# Redesigning a binder for a PqqD family protein, edit by edit

The target is a PqqD family protein from Bacillota.

Target sequence: MIKKKGTFVLRQLMEDFILIPCGKTAETVNQVLTLSETAAFIYERAESAKTAEQLVRLVSREYQVDEEDVREDVEEILETLKTAGILEETEEKA

Starting binder sequence: NRRKFSFRKFFSGITLNFNWEELFEFIKFFSKKTQLELIEILKEADSEKAEKVAKEIEKYIKN

In silico complex, binder last:
Amino acid sequence: MIKKKGTFVLRQLMEDFILIPCGKTAETVNQVLTLSETAAFIYERAESAKTAEQLVRLVSREYQVDEEDVREDVEEILETLKTAGILEETEEKA
Amino acid sequence: NRRKFSFRKFFSGITLNFNWEELFEFIKFFSKKTQLELIEILKEADSEKAEKVAKEIEKYIKN
């Protein structure tokens, strides 16, 4: 299951999106990130989707591409966001 | 696929990573419109650090 870690504001800035720590999160997180459009789409929907598989379906539907054509990219973006500490996965994905 | 030639590939999720000071230095090279947009976003964050950067950008614009 995928969870958002901390509280951030995500807004478009130019062609990319900026992710800024909010409130209590800003007391401990001193990093501001920019995300690609696709990463921002995934980040916004990760918690409600709960799984990488559902995110692949959402991306496929949004961008009108086959799931198999984007699966590896979506999984790579999820790993990047987890490594950055803004998403976490529990009980799954060994 | 209709979107492939107008859409960038999915190779990286995070394009840039800043501390607060680096963010201010970064935005100085952008248009006043973009700088004003960032100010509004920073005010939405409801944090002392974000507000401080927003004020620094505002001061920079006035110069």
């Amino acid at each position: 299951m995928i969870k958002k870690k901390g509280t951030f504001v995500l807004r478009q800035l130019m062609e990319d999106f900026i992710l800024i720590p909010c409130g209590k999160t800003a007391e401990t997180v001193n990093q501001v990130l920019t995300l690609s459009e696709t990463a921002a789409f995934i980040y916004e929907r990760a918690e409600s989707a709960k799984t990488a598989e559902q995110l692949v379906r959402l991306v496929s539907r949004e961008y009108q591409v086959d799931e198999e054509d984007v699966r590896e990219d979506v999984e790579e973006i999820l790993e990047t966001l987890k490594t950055a500490g803004i998403l976490e996965e529990t009980e799954e994905k060994a | 696929n209709r979107r492939k030639f107008s859409f960038r590939k999915f190779f990286s999720g995070i394009t840039l990573n800043f501390n607060w000071e680096e963010l201010f230095e970064f935005i100085k090279f952008f248009s006043k419109k973009t700088q004003l947009e960032l100010i509004e976003i920073l005010k939405e964050a409801d944090s002392e650090k974000a507000e401080k950067v927003a004020k620094e950008i505002e001061k920079y614009i006035k110069n």

Nothing here was measured: the structures and the binding outcomes alike were computed.

## Round 1: F30V, A45N and K49N

The reference was the starting design. In the binder, F30 sat in a loop against the target's M14. A45, in helix 2, shared a backbone-to-backbone hydrogen bond with the target's G23. K49, in helix 3, used its side chain to hydrogen-bond N30 and the backbone of A26.

As a result of F30V, A45N and K49N, predicted affinity toward the target was lost by a wide margin. The model settled on no trustworthy placement, so the new contacts cannot be read. One possible reason is that asparagine is shorter than lysine and uncharged, a poor stand-in at position 49. The three edits were not separated, and the reference stayed the starting design.

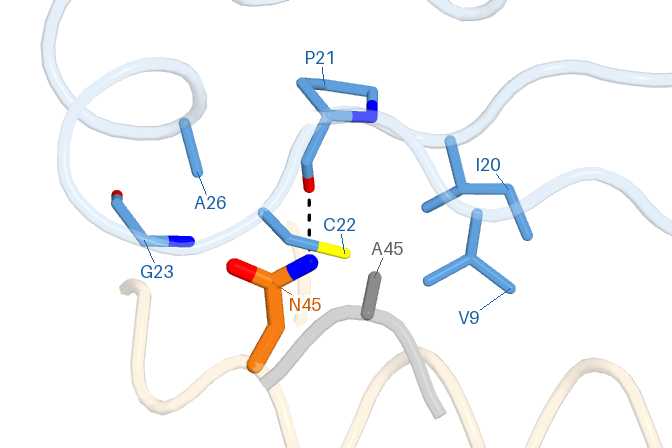
Close-up of A45N near the target's G23 and A26, with the old side chain gray, the new one orange and the target's residues blue. Each close-up shows one of several predicted models, with close polar atoms joined by dashes; a bond that most other predictions lack is treated as absent in the text.

## Round 2: I27A and T34Y

I27, in the binder's helix 1, had no lasting contact with the target. T34, in helix 2, packed against the target's L13 and M14.

With I27A and T34Y evaluated together, this binder was predicted to bind about as strongly as the reference. Y34 still rested on L13 and M14, and the binder's F10 picked up a contact with the target's E37. Tyrosine's aromatic ring can sit against hydrophobic side chains, which may be why the larger residue was tolerated. Neither edit was carried forward.

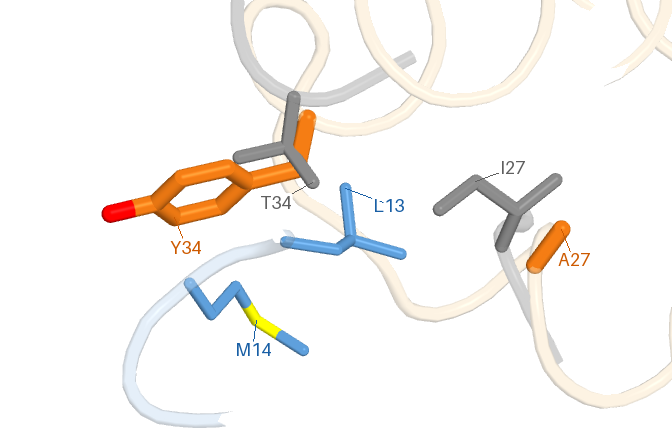
Close-up of T34Y and I27A, with the target's L13 and M14.

## Round 3: F7H, I41M and A45I

F7, in a binder loop, had no lasting contact with the target. I41, in helix 2, packed on the target's R11, I18 and I20, and A45 kept its backbone bond to G23.

Predicted binding affinity following F7H, I41M and A45I turned out much lower. Again no dependable placement emerged. Isoleucine is much bulkier than alanine, so crowding at position 45 is one plausible cause, but the round cannot single it out. The reference did not change.

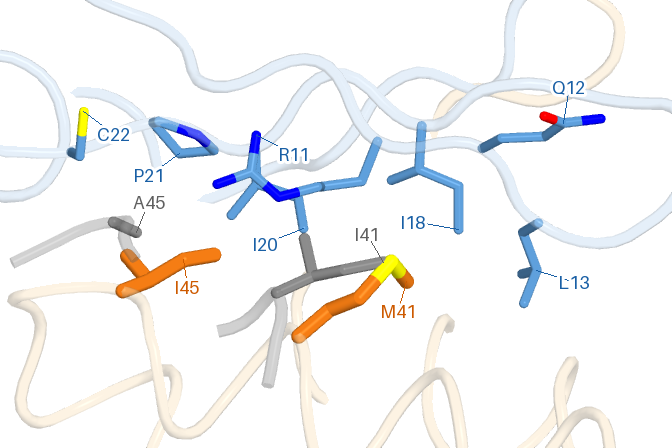
Close-up of I41M and A45I, with the target's R11, I18, I20 and C22 among the residues drawn.

## Round 4: F18I and W20V

F18, in the binder's strand 1, paired with the target's V32 backbone to backbone. W20, at the start of helix 1, covered the target's I20, P21, N30 and V32.

Predicted binding of this binder to the target, given F18I and W20V, dropped sharply, and the pose could not be trusted. Valine is far smaller than tryptophan and has no aromatic ring, so it probably could not cover the same surface. F18I may have contributed too. Both edits were dropped.

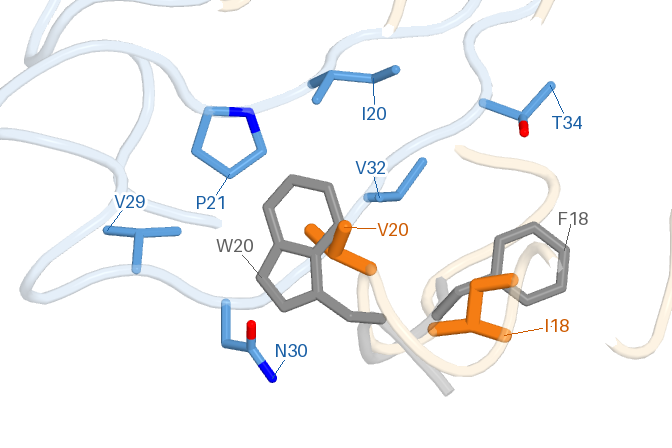
Close-up of W20V and F18I, with the target's I20, P21, N30 and V32 among the residues drawn.

## Round 5: L16I and E37H

L16, in strand 1, made backbone hydrogen bonds to the target's T34 and also packed its side chain there. E37, in the binder's helix 2, only grazed the target's L13.

As a result of L16I and E37H, affinity toward the target was predicted to be lost, though not drastically. H37 now packed on L13, and I16 kept its backbone bonds but not its packing on T34. The binder's T15 also lost hydrogen bonds to D16 and to the backbone of T34. Isoleucine matches leucine in size but not in shape, which may explain the missing packing. The reference was kept.

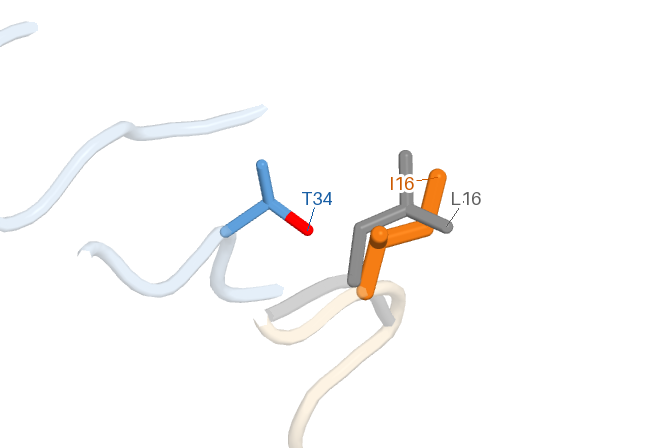
Close-up of L16I beside the target's T34.

## Round 6: T34I and E44D

The binder's T34 still lay on the target's L13 and M14. E44, also in helix 2, formed a salt bridge with the target's R11.

With T34I and E44D evaluated together, this binder was predicted to bind much more weakly than the reference, with no reliable pose to inspect. Aspartate keeps the negative charge but is shorter than glutamate, so it may have reached R11 less well. T34I could equally have mattered. Neither edit was kept.

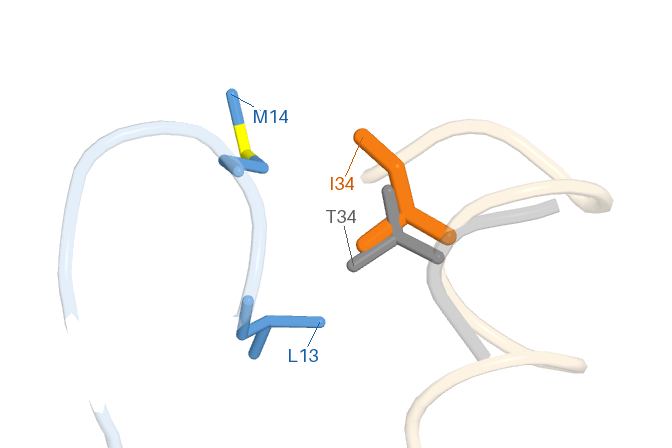
Close-up of T34I, with the target's L13 and M14.

## Round 7: R2I, L16V and W20Y

R2, in a binder loop, had no lasting target contact. L16 packed on and bonded to T34, and W20 covered I20, P21, N30 and V32.

Predicted binding affinity following R2I, L16V and W20Y turned out lower. Y20 held on to N30 and V32 but not I20 or P21. V16 kept its backbone bonds and lost its packing on T34. Elsewhere, the binder's A45 gained a contact with I20, while I14 lost L33 and T15 lost its bond to D16. Both V16 and Y20 are smaller than the residues they replaced, which fits the reduced coverage. The reference stood.

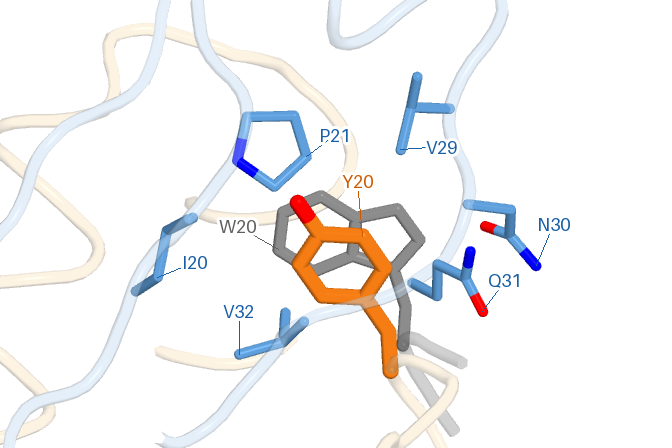
Close-up of W20Y, with the target's I20, P21, N30 and V32 among the residues drawn.

## Round 8: F7L and I41T

F7 had no lasting contact with the target, whereas I41 packed on R11, I18 and I20.

Predicted binding of this binder to the target, given F7L and I41T, fell steeply, and no pose could be relied on. Threonine is smaller and more polar than isoleucine, likely a weaker partner for the target's I18 and I20. The part played by F7L is unknown. The reference was unchanged.

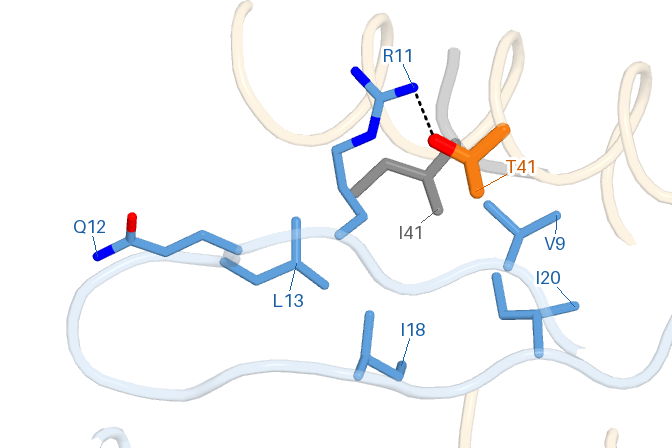
Close-up of I41T, with the target's R11, I18 and I20 among the residues drawn.

## Round 9: N17F, E44G and S47A

N17, in the binder's strand 1, packed on the target's Q31 and L33. E44 held its salt bridge with R11, and S47, in a loop, brushed P21, G23 and A26.

As a result of N17F, E44G and S47A, affinity toward the target was predicted to be heavily lost, again without a credible placement. Glycine has no side chain to offer R11, so the salt bridge could not form, although the other two edits may also have done harm. None was carried forward.

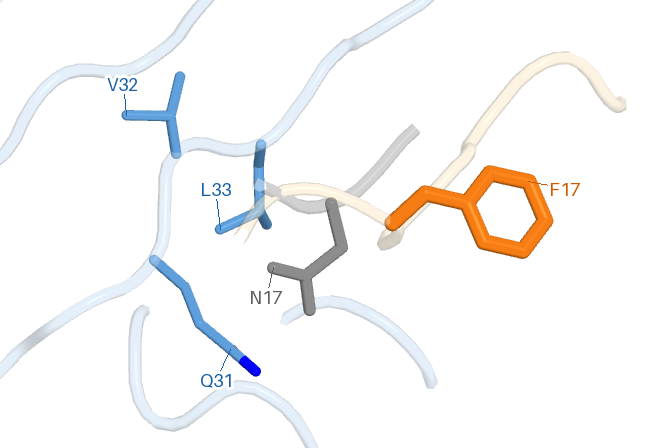
Close-up of N17F, with the target's Q31, V32 and L33.

## Round 10: R3E and W20Y

R3, in a binder loop, had no lasting contact with the target. W20 covered I20, P21, N30 and V32.

With R3E and W20Y evaluated together, this binder was predicted to bind more weakly than the reference. Y20 kept P21, N30 and V32 but lost I20, consistent with its smaller ring. The binder's K49 gained packing on A26, while I14 lost L33, T15 lost its bond to D16, and D46 lost a backbone bond to G23. The starting design remained the reference.

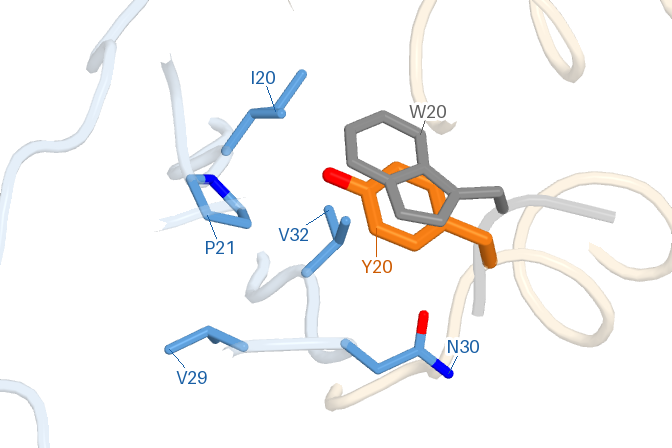
Close-up of W20Y, with the target's I20, P21, N30 and V32 among the residues drawn.

## Round 11: T34L and L38Y

Both residues lie in the binder's helix 2. T34 packed on the target's L13 and M14, and L38 on L13.

Predicted binding affinity following T34L and L38Y turned out much lower. Yet L34 kept both its contacts, Y38 added I18 to L13, and the binder's E37 and I41 each gained L13. Against that, T15 lost its bond to D16, L16 its packing on T34, and F30 its contact with M14. These mixed changes do not explain so large a drop. The edits were discarded.

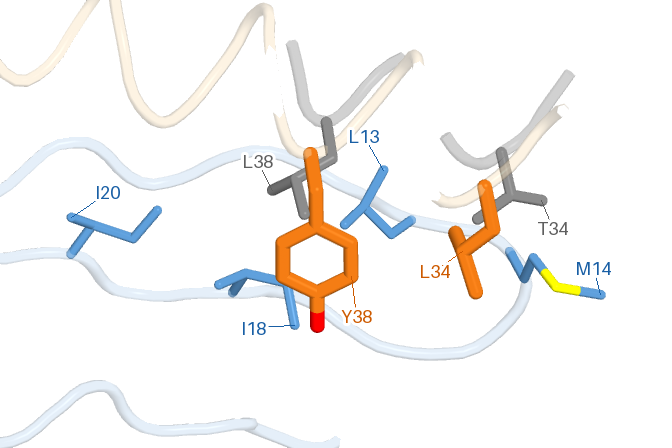
Close-up of T34L and L38Y, with the target's L13, M14, I18 and I20.

## Round 12: F18L and E37R

F18 paired with the target's V32 through its backbone. E37 merely grazed L13.

Predicted binding of this binder to the target, given F18L and E37R, rose. L18 kept the backbone pairing. R37 packed on L13, and its side chain hydrogen-bonded the backbone of the target's Q12. Arginine is long and polar, so it could plausibly do both, but the gain belongs to the pair as tested. F18L and E37R were carried forward in the new reference.

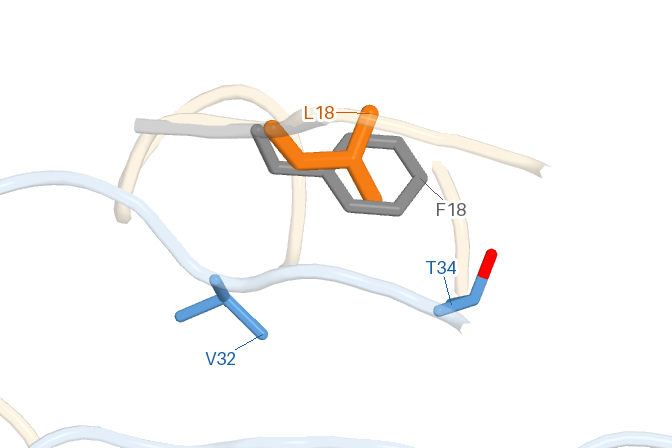
Close-up of F18L, with the target's V32 and T34.

## Round 13: F11Y and S47T

F11, in a binder loop, packed on the target's T38, V59, V70, D73 and I77. S47 only brushed P21, G23 and A26.

As a result of F11Y and S47T, affinity toward the target was predicted to be gained. T47 now packed on C22 and A26, perhaps helped by its extra methyl group. Y11, however, had no lasting target contact, and the binder's G13 and A45 each lost a backbone bond, to S36 and G23 respectively. The contacts alone do not account for the gain. Both edits joined the reference.

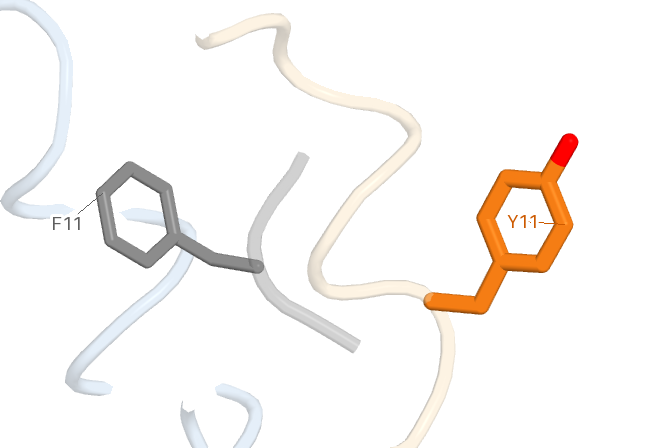
Close-up of F11Y, with the old binder laid onto the new pose and no target residue close enough to be drawn.

## Round 14: L18V and F30Y

L18, now in the reference, paired with V32 through its backbone. F30 packed on M14.

With L18V and F30Y evaluated together, this binder was predicted to bind about as strongly as the reference. V18 kept the pairing and Y30 kept M14. The binder's T15 gained packing on D16, while I14 lost L35. Both replacements stayed broadly similar in character, which may be why little changed. The reference kept L18 and F30.

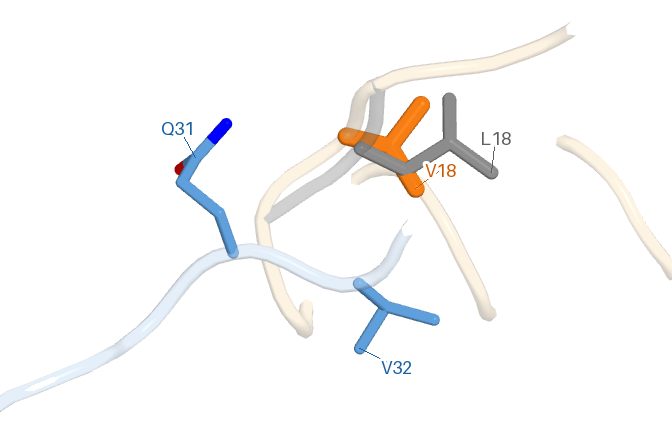
Close-up of L18V, with the target's Q31 and V32.

## Round 15: K4P, I14G and K49L

K4, in a binder loop, had no lasting target contact. I14, in another loop, packed on the target's L33, L35, T80 and L81. K49 bonded to N30 and the backbone of A26.

Predicted binding affinity following K4P, I14G and K49L turned out much lower, with no dependable pose. Glycine removes the whole side chain that had filled the space by L33 and L81, a likely loss, though leucine at 49 also gives up lysine's charge. The reference was retained.

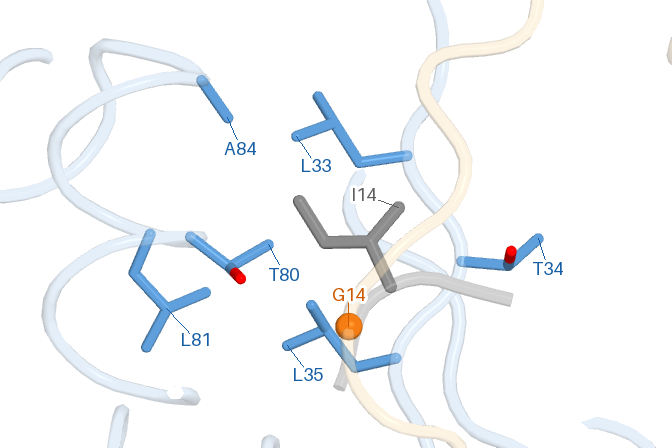
Close-up of I14G, with the target's L33, L35, T80 and L81 among the residues drawn.

## Round 16: I14L, L38F and K49Y

I14 and K49 had the same contacts as in the previous reference, and L38 packed on L13.

Predicted binding of this binder to the target, given I14L, L38F and K49Y, plunged, and the placement was again unreliable. Tyrosine lacks lysine's positive charge, which may have cost the contacts at N30 and A26. The conservative-looking I14L and L38F cannot be cleared or blamed. No edit was kept.

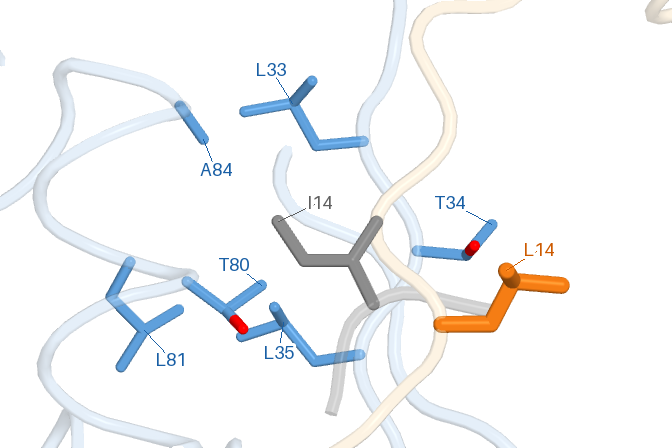
Close-up of I14L, with the target's L33, L35, T80 and L81 among the residues drawn.

## Round 17: R3S, G13A and F30M

R3 made only slight contact with the target's Y63. G13, in a loop, paired backbone to backbone with S36, and F30 packed on M14.

As a result of R3S, G13A and F30M, affinity toward the target was predicted to be gained. S3 still just touched Y63, and M30 stayed on M14. A13 kept its pairing and added packing on I77 and T80, as its new methyl group might allow. The binder's N17 gained a hydrogen bond to Q31, while I14 lost L35 and L81. All three edits entered the reference, with no single one credited.

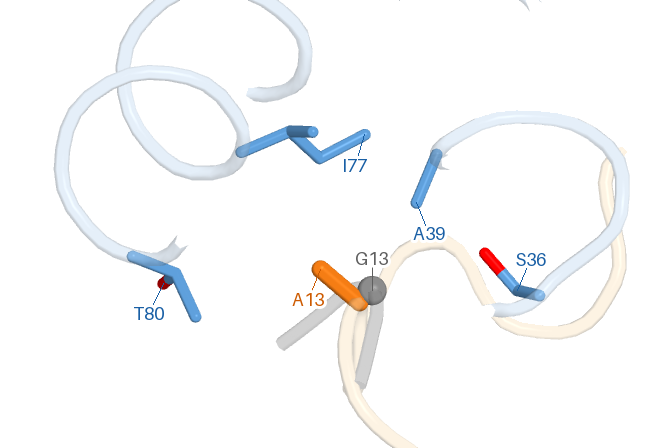
Close-up of G13A, with the target's S36, A39, I77 and T80.

## Round 18: L16I and T34D

L16 bonded to and packed on the target's T34. The binder's own T34 packed on L13 and M14.

With L16I and T34D evaluated together, this binder was predicted to bind much more weakly than the reference. I16 kept only its backbone-to-backbone pairing, and D34 kept M14 but lost L13. M30 gained L13 and I41 gained I20, while I14 lost L33 and T15 lost bonds to D16 and the backbone of T34. A charged aspartate is probably a poor match for hydrophobic L13 and M14. Both edits were rejected.

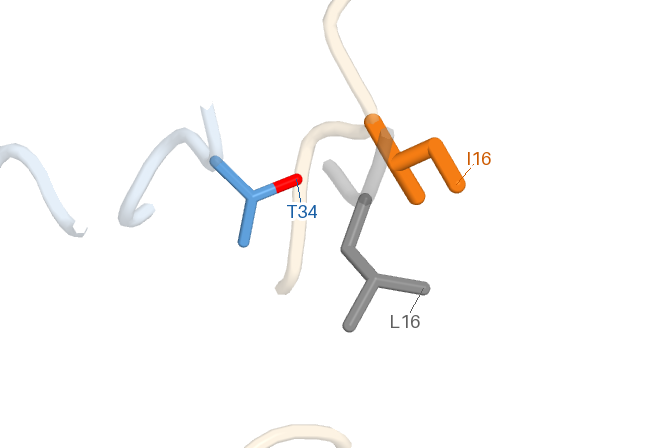
Close-up of L16I beside the target's T34.

## The best design

The best design was the one from round 17, carrying R3S, F11Y, G13A, F18L, F30M, E37R and S47T. Its predicted binding was far stronger than that of the starting design.

Final binder sequence: NRSKFSFRKFYSAITLNLNWEELFEFIKFMSKKTQLRLIEILKEADTEKAEKVAKEIEKYIKN

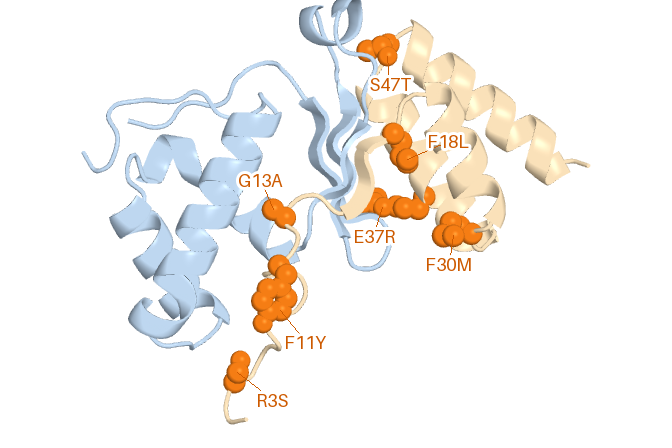
The whole final complex, with the target pale blue, the binder pale orange and the side chains that differ from the start shown as orange spheres.

## What this target wants from a binder

The predictions favor a binder strand, residues 15 to 18, paired with the target's V32 and T34. Leucine looks best at 16: isoleucine and valine lost packing in every round that tried them, always alongside other edits. Position 18 seems looser, since leucine came in with a gain and valine held level.

At position 20, a large aromatic is favored, tryptophan above all. Tyrosine accompanied a weaker prediction twice, with different partners, and valine a much weaker one.

Helix 2 should keep isoleucine at 41, leucine at 38 and glutamate at 44, facing I18, L13 and R11 in turn. Every replacement tried there fell in a round that did far worse. Position 45 probably wants a small residue, and 37 a long, polar one such as arginine. At 34, tyrosine was tolerated, while isoleucine, leucine and aspartate all appeared in poor rounds, so greasiness alone is not the answer.

Around the edges, the predictions favor lysine at 49 for N30 and A26, threonine at 47, alanine at 13, and methionine at 30 against M14. Isoleucine at 14 is worth keeping, though its replacements were only tested alongside changes to K49.

What to avoid, then, is trimming W20, giving up the charges at 44 and 49, or placing a negative charge against L13 and M14. Contacts are also an imperfect guide: round 11 gained several and fared badly, while F11Y lost its own in a round that improved. Since most edits were tested in company, these remain leanings to be checked one at a time.